# Editing a nanobody against an oxygenase ferredoxin

The starting design is a 121-residue nanobody that rests its binding loops against the ferredoxin subunit of a non-heme iron oxygenase from Betaproteobacteria. All structures and binding outcomes here are computed, and none has been measured.

Target sequence: MNTNWTDLMPLTDSFEGEVVRVELANKNLAIYQINGKVYCTDNQCTHGNALLSDGVIDGYEIECPFHQGRFDIRDGRVMCDPAEKALKSYPILIKEDRIWVDLN

Starting nanobody: QVQLQESGGGLVQAGGSLRLSCAASGRIFSKMIFGWFRQAPGKEREFVAAIVWRYGSTNYADSVKGRFTISRDNAKNTVYLQMNSLKPEDTAVYYCAAGRFGTRPDAYDYWGQGTQVTVSS

In silico complex, binder last:
């Protein structure tokens, strides 16, 4: 199986309890750190034109900044209305103090 | 503490355009939400548009979608409302507001004094 890891950012630019945006040529990603682990989802809220990196983390949930939709950060599943469609989540690898993602 | 000052209001013909500015001074934190609200005589203050300071997520009232654009310039501590295709129904006092994290309308803690927009037929 060919896995194509993409180098995203230094691990030191990700902080506990924070979410940041990483913009690639064809992807807009949200990078979260919760309890010492790093997670990645698509950054576009599936309900609207809002970015999850502008939202609020509560435990393992991310709340969309305007619509109060919530998603589980670990797998992208919908947690409450008005969200109806899950976020895509991506595997993360930490290597040489950098965050890598599998976009396939 | 944030202080907000609106400008750019005035009289404009229907179909015209106007750009409002909201100059912010004081402490602005990264996920602060800036909003535009409006109030016509005899009506309640209504939401128009909002933007999150850090990455620029936006939200619009249905009545203004496609006609109004909210934006911000982080370097100038200024939020803008570009209003195109104006209608007499857009006549109101427009207020800039700022709030803490979250998306709830009642989370706006700071308000400007308002600027009058009058759209003539």
């Amino acid at each position: 199986m060919n896995t194509n890891w993409t180098d995203l950012m230094p691990l030191t630019d990700s902080f506990e309890g924070e979410v940041v945006r990483v913009e690639l040529a064809n992807k807009n990603l949200a990078i979260y750190q919760i309890n010492g682990k790093v997670y990645c989802t698509d950054n576009q809220c599936t309900h609207g034109n809002a970015l999850l990196s502008d939202g609020v983390i509560d435990g393992y949930e991310i709340e969309c900044p305007f619509h109060q939709g919530r998603f589980d950060i670990r797998d992208g599943r919908v947690m409450c209305d008005p969200a109806e469609k899950a976020l895509k989540s991506y595997p993360i690898l930490i290597k040489e103090d950098r965050i890598w993602v599998d976009l396939n | 503490q944030v202080q907000l000052q609106e400008s750019g209001g005035g009289l404009v013909q229907a179909g015209g355009s106007l750009r409002l500015s909201c100059a912010a001074s004081g402490r602005i934190f990264s996920k602060m939400i800036f909003g535009w609200f409006r109030q016509a005589p005899g009506k309640e203050r209504e939401f128009v548009a909002a933007i999150v300071w850090r990455y620029g997520s936006t939200n619009y009232a249905d009545s203004v979608k496609g006609r109004f654009t909210i934006s911000r310039d982080n370097a100038k501590n200024t939020v803008y409302l570009q209003m195109n295709s104006l209608k007499p129904e857009d006549t109101a006092v427009y207020y800039c507001a700022a709030g803490r994290f979250g998306t709830r309308p009642d989370a706006y803690d700071y308000w400007g004094q308002g600027t009058q927009v009058t759209v003539s037929s």

Numbering runs sequentially along each chain, without an antibody scheme, and residues belong to the nanobody unless marked as the target's.

In CDR2, Val52, Tyr55, Gly56 and Ser57 gather around target Asp54. Ile33, Ala50, Val52, Asn59 and Thr103 lie against target Phe66, while Lys31 in CDR1 hydrogen-bonds to the backbone of target Ser53 and Gly55. Each design is compared with the parent, meaning the best design so far.

## Y55W

Q: Tyr55 in CDR2 lies against target Arg21, Ser53 and Asp54. What happens with tryptophan here?

A: Predicted binding is reduced, and the parent stays. No reliable pose emerges, but the larger ring may fit this spot less well.

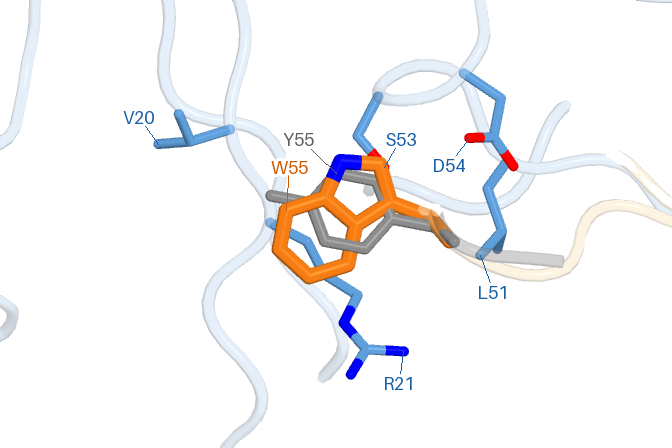
Y55W beside target Arg21, Ser53 and Asp54, with the old side chain gray, the new one orange and target residues blue. These views use one predicted model apiece and draw its polar contacts as dashes; the discussion ignores those that don't recur across predictions.

## S57T

Q: Ser57 in CDR2 touches target Ala50 and hydrogen-bonds to target Asp54 and the backbone of target Leu51. How does threonine compare?

A: Computed binding goes down sharply, leaving no dependable pose. Threonine keeps the hydroxyl, so its extra methyl probably crowds the site or turns the hydroxyl away from its partners.

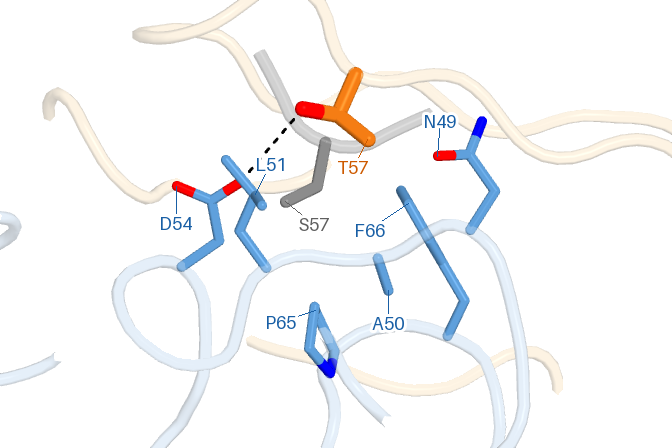
S57T with target Ala50, Leu51, Asp54 and Phe66.

## S57G + G102K

Q: Ser57, bonded to target Leu51 and Asp54, becomes glycine. Gly102 in CDR3, which grazes target Pro65, becomes lysine. What follows?

A: The pair is expected to reduce affinity, and the pose is uncertain. Either the missing hydroxyl or the long, charged lysine could be responsible.

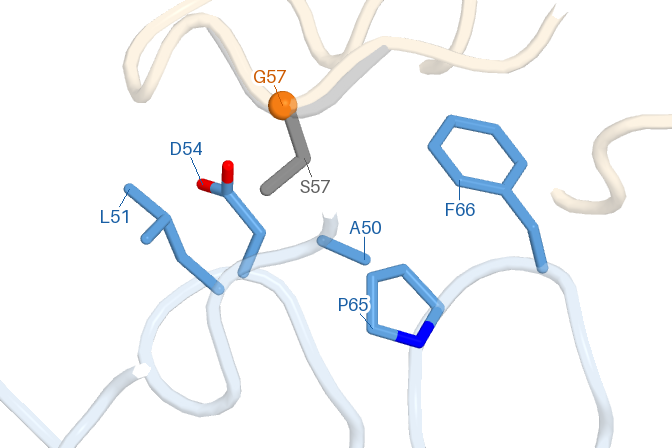
S57G laid onto the parent's pose, near target Ala50, Leu51 and Asp54.

## Y55S + G102P

Q: Serine replaces Tyr55 beside target Arg21, Ser53 and Asp54, and proline replaces Gly102 near target Pro65. How does the interface respond?

A: The modelled interface deteriorates severely, with no settled pose. Serine may give up the ring's packing and proline may distort CDR3, but their effects cannot be separated.

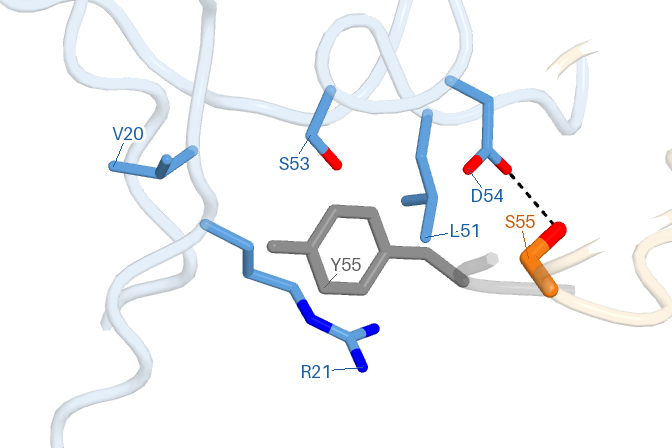
Y55S with target Arg21, Ser53 and Asp54.

## T103V

Q: Thr103 in CDR3 rests on target Phe66. What does the similarly shaped valine do?

A: Predicted binding is improved, and this design becomes the parent. Val103 only brushes target Phe66, so added contact does not explain the gain. A methyl may suit these nonpolar surroundings better than a hydroxyl.

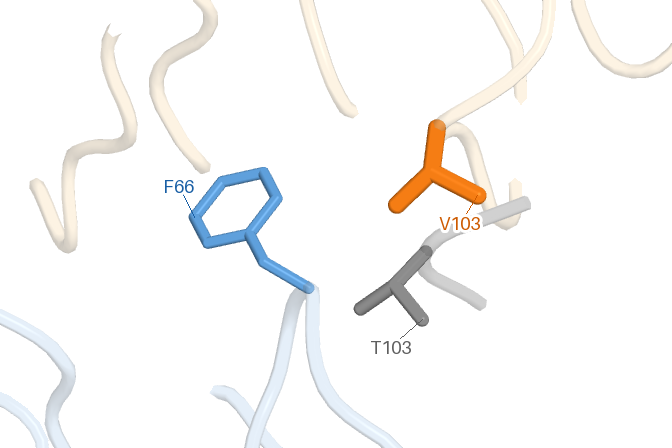
T103V beside target Phe66, with the old nanobody laid onto the new pose.

## V52A + F101I

Q: Val52 in CDR2 touches target Asp54 and Phe66, and Phe101 in CDR3 touches target Val56. What if they become alanine and isoleucine?

A: Computed binding goes up, and both edits are carried forward. Ala52 keeps only target Asp54, Ile101 meets target Pro65 and Phe66, and Lys31 no longer leans on target Asp54. Smaller side chains may let the loops settle better, though neither edit can be credited alone.

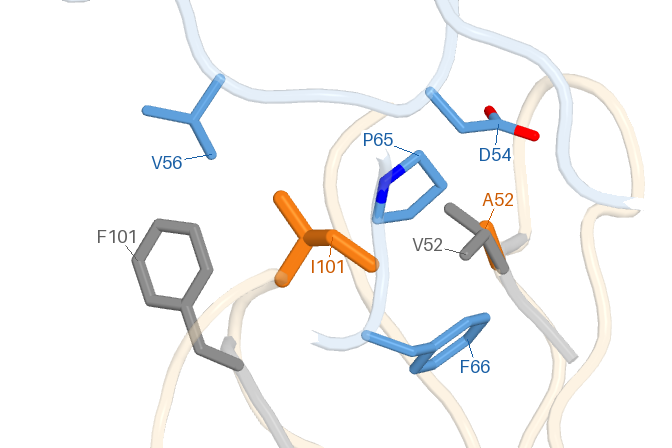
V52A + F101I with target Asp54, Val56, Pro65 and Phe66.

## F29L

Q: Phe29 in CDR1 has no lasting contact with the target. What is the effect of leucine?

A: Predicted binding is essentially unchanged, and the edit is not kept. Leu29 also finds no steady partner. Lys31 loses its hydrogen bond to target Ser53, apparently at little cost.

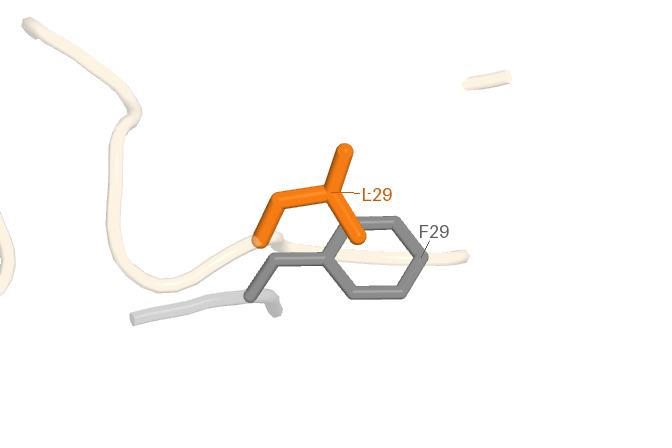
F29L, with no target residue close enough to draw.

## D109A

Q: Asp109 in CDR3 makes no regular target contact. What happens when alanine removes its charge?

A: The edit is predicted to be harmless but of no clear benefit, so the parent stays. Ala109 remains off the interface, while Lys31 lets go of target Ser53 and Ile101 of target Pro65.

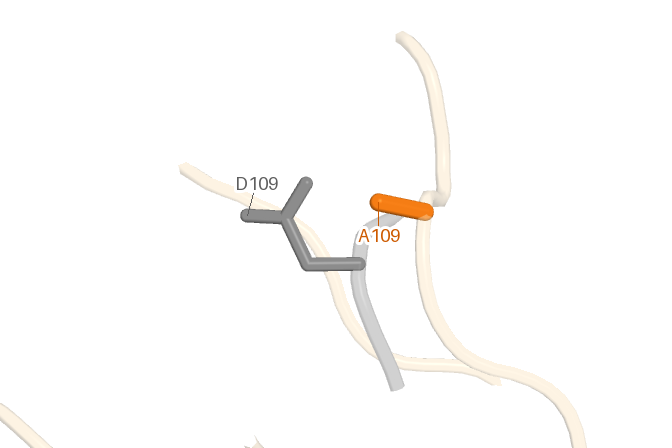
D109A, with no target residue within drawing range.

## S57T + N59Q

Q: Ser57, bonded to target Leu51 and Asp54, becomes threonine. Its CDR2 neighbour Asn59, against target Phe66, lengthens to glutamine. How does the pair fare?

A: It is predicted to be very harmful, and no reliable pose is found. S57T did similar damage alone in an earlier parent, so it may be sufficient cause. The effect of glutamine is unknown.

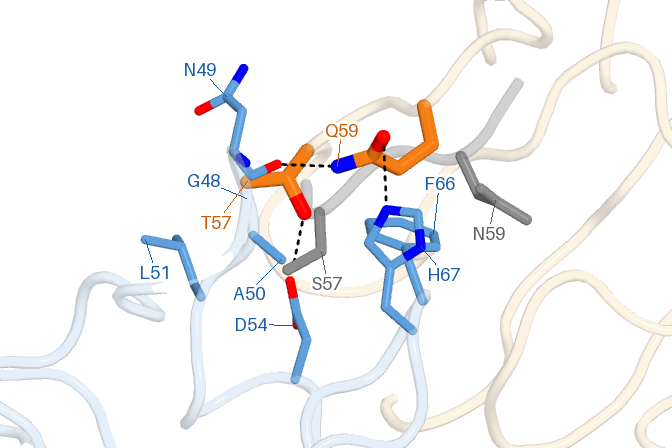
S57T + N59Q with target Leu51, Asp54, Phe66 and His67.

## I28T + D109A

Q: Neither Ile28 in CDR1 nor Asp109 in CDR3 touches the target consistently. What comes of making them threonine and alanine?

A: The pair is expected to enhance affinity, and this design becomes the parent. Both positions stay off the interface. Lys31, however, trades its bond to target Ser53 for a salt bridge with target Glu18, and Ile101 gains contact with target Val56 and Glu63.

Since D109A alone made little difference, I28T seems to be needed, by itself or in combination. The effect is probably indirect, perhaps through loop positioning.

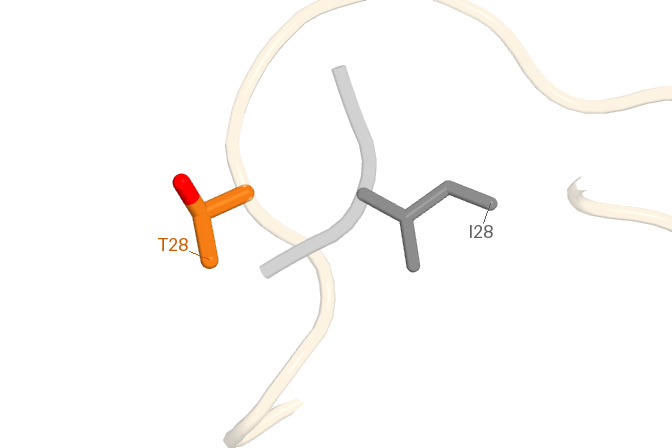
I28T, with no target residue near enough to show.

## A52F + S57P

Q: Ala52 touches target Asp54, while Ser57 bonds to it and lies against target Ala50 and Phe66. What do phenylalanine and proline do in their places?

A: Predicted binding is greatly reduced, with no trustworthy pose. Phenylalanine may overfill the site, and proline lacks both the hydroxyl and the backbone NH that serine can offer.

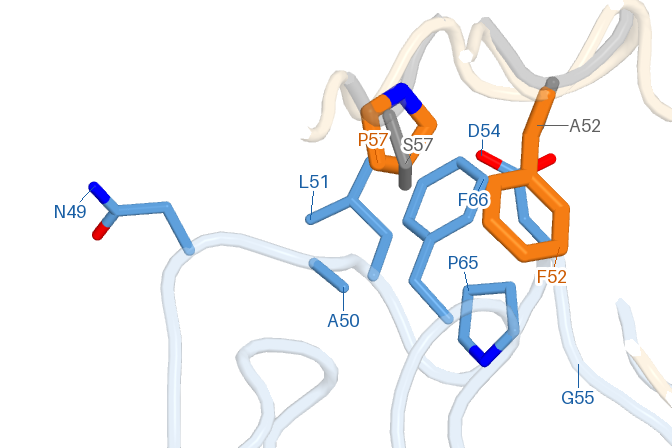
A52F + S57P laid onto the parent's pose, near target Leu51, Asp54 and Phe66.

## G56L + V103I

Q: Gly56 in CDR2 bonds through its backbone to target Asp54, and Val103 now rests on target Phe66. What if they grow to leucine and isoleucine?

A: Computed binding goes down steeply. Both contacts survive and Arg54 gains hydrogen bonds to target Val19 and Asp54, but the Lys31 salt bridge is lost. Leucine may strain a turn suited to glycine, although isoleucine could also contribute.

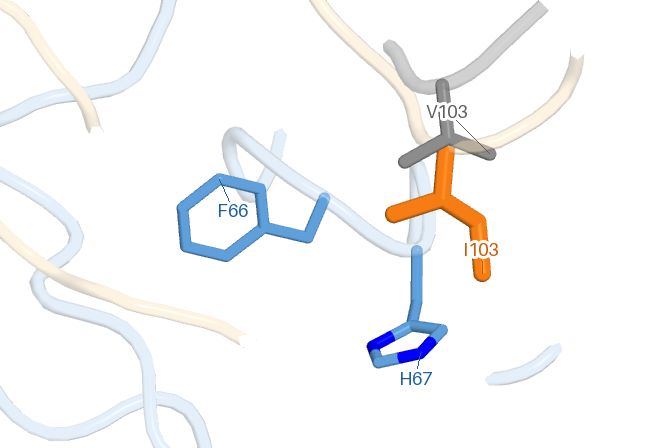
V103I with target Phe66 and His67.

## I33F + S57N

Q: Ile33 in CDR1, against target Phe66, becomes phenylalanine. Ser57, bonded to target Leu51 and Asp54, becomes asparagine. What is the result?

A: The modelled interface deteriorates greatly, and the nanobody cannot be placed reliably. Both replacements are larger, so crowding at either position is plausible.

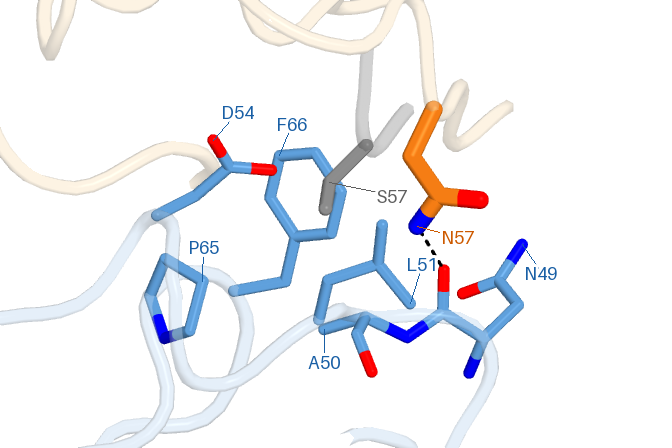
S57N with target Ala50, Leu51, Asp54 and Phe66.

## I51W

Q: Ile51 in CDR2 makes only glancing contact with target Phe66. How does tryptophan fare?

A: It is expected to reduce affinity substantially. Trp51 still only skims target Phe66, and Lys31 loses its salt bridge with target Glu18. This position usually faces into a nanobody's fold, so bulk here may displace the loops.

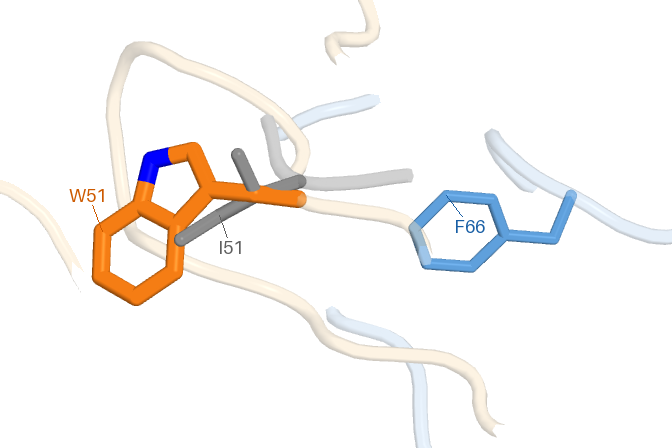
I51W beside target Phe66.

## Y55K + V103W

Q: Tyr55 now covers target Val20, Arg21, Ser53 and Asp54 and bonds to the backbone of target Arg21. Val103 touches target Phe66. What happens with lysine and tryptophan, respectively?

A: Predicted binding is much reduced, and the pose is unresolved. Lysine would bring positive charge near target Arg21, and tryptophan may be too large. Either could account for the loss.

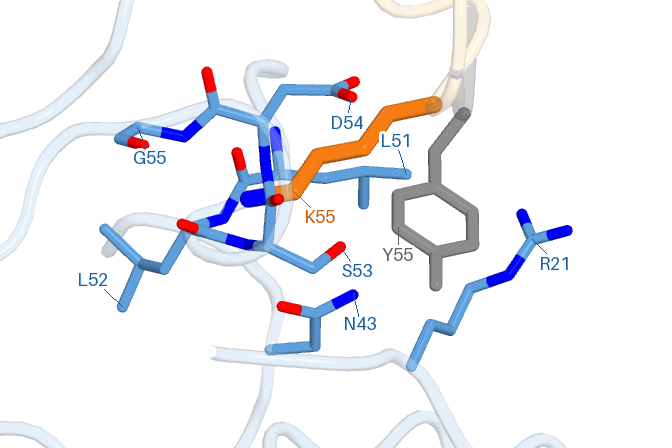
Y55K laid onto the parent's pose, near target Arg21, Ser53 and Asp54.

## I51R + Y55N

Q: Arginine replaces Ile51 at the edge of target Phe66, and asparagine replaces Tyr55 against target Val20, Arg21, Ser53 and Asp54. What changes?

A: The pair is predicted to be strongly harmful. Arg51 has no steady partner. Asn55 hydrogen-bonds to target Ser53 and Asp54 but loses target Val20 and the bond to target Arg21. The new polar bonds may not repay the ring's packing, or arginine may disturb the fold.

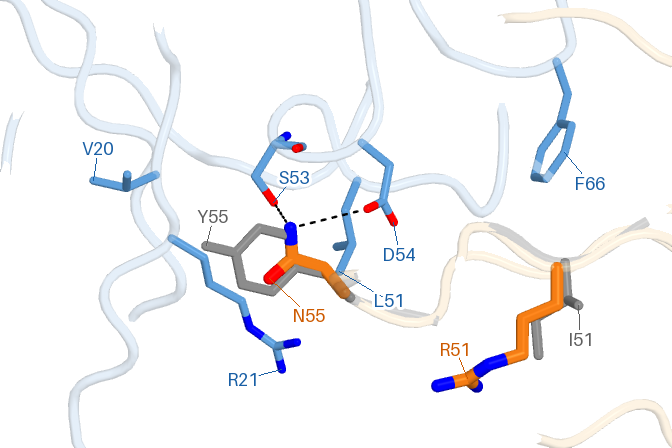
I51R + Y55N with target Val20, Arg21, Ser53, Asp54 and Phe66.

## A52K + Y55H

Q: Ala52, next to target Asp54, becomes lysine. Tyr55, which also reaches target Val20 and Arg21, becomes histidine. How does this design do?

A: Computed binding goes far down, without a credible pose. Despite the nearby negative charge, lysine may not fit, and histidine may lack tyrosine's reach.

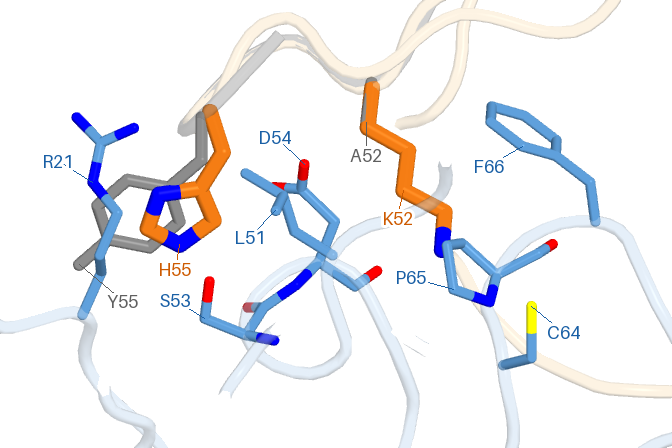
A52K + Y55H laid onto the parent's pose, near target Arg21, Asp54 and Phe66.

## R54Y

Q: Arg54 in CDR2 lightly touches target Val19, Val20 and Asp54. What does tyrosine do here?

A: The modelled interface deteriorates markedly, and no firm pose remains. Such light contacts do not explain the loss. Arginine's charge may complement the acidic target surface, or its side chain may support the loop.

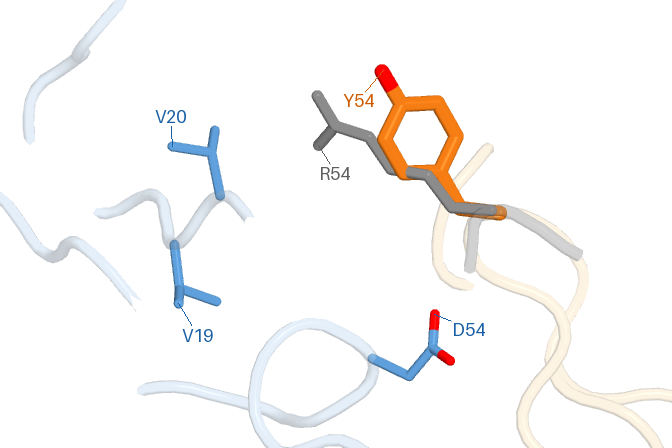
R54Y with target Val19, Val20 and Asp54.

## The resulting design: I28T + V52A + F101I + T103V + D109A

The best design overall carries these five edits. Its predicted binding is much improved over the start, and its interface is modelled with moderate confidence.

Final nanobody: QVQLQESGGGLVQAGGSLRLSCAASGRTFSKMIFGWFRQAPGKEREFVAAIAWRYGSTNYADSVKGRFTISRDNAKNTVYLQMNSLKPEDTAVYYCAAGRIGVRPDAYAYWGQGTQVTVSS

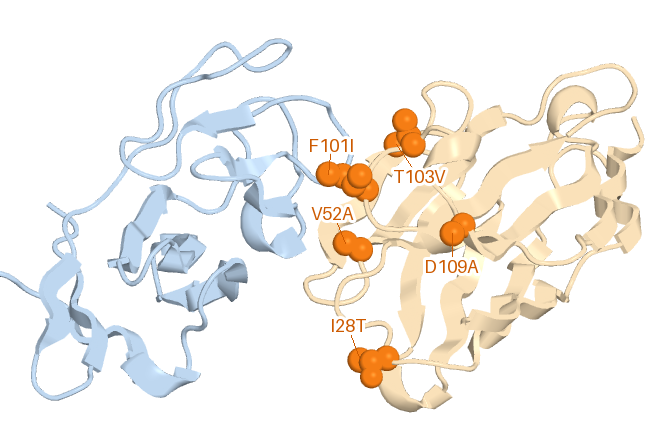
The whole final complex, with the target pale blue, the nanobody pale orange and side chains that differ from the start as orange spheres.

## What this target wants from a binder

The predictions favor a compact CDR2 fitted around target Asp54. Ser57 supplies a small hydrogen-bonding side chain, Gly56 a backbone bond, and Tyr55 a ring that reaches target Val20 and Arg21. Alanine suits position 52, at least alongside Ile101.

Around target Phe66, they favor modest, mostly nonpolar side chains: Ile33, Ala50 and Val103, joined by Asn59, which also bonds to target His67. In CDR3, Ile101 lies against target Val56, Glu63 and Pro65, while Arg100 and Gly102 bond to the backbones of target Gly55 and Pro65, respectively. In CDR1, Lys31 offers a positive charge to target Glu18.

The predictions argue against replacing Ser57 or Tyr55, even conservatively, and for keeping Ile51 and Arg54 despite their faint contacts. Bulky side chains at positions 52, 56 and 103 and replacements for Gly102 also look unfavorable, though that evidence comes only from paired edits.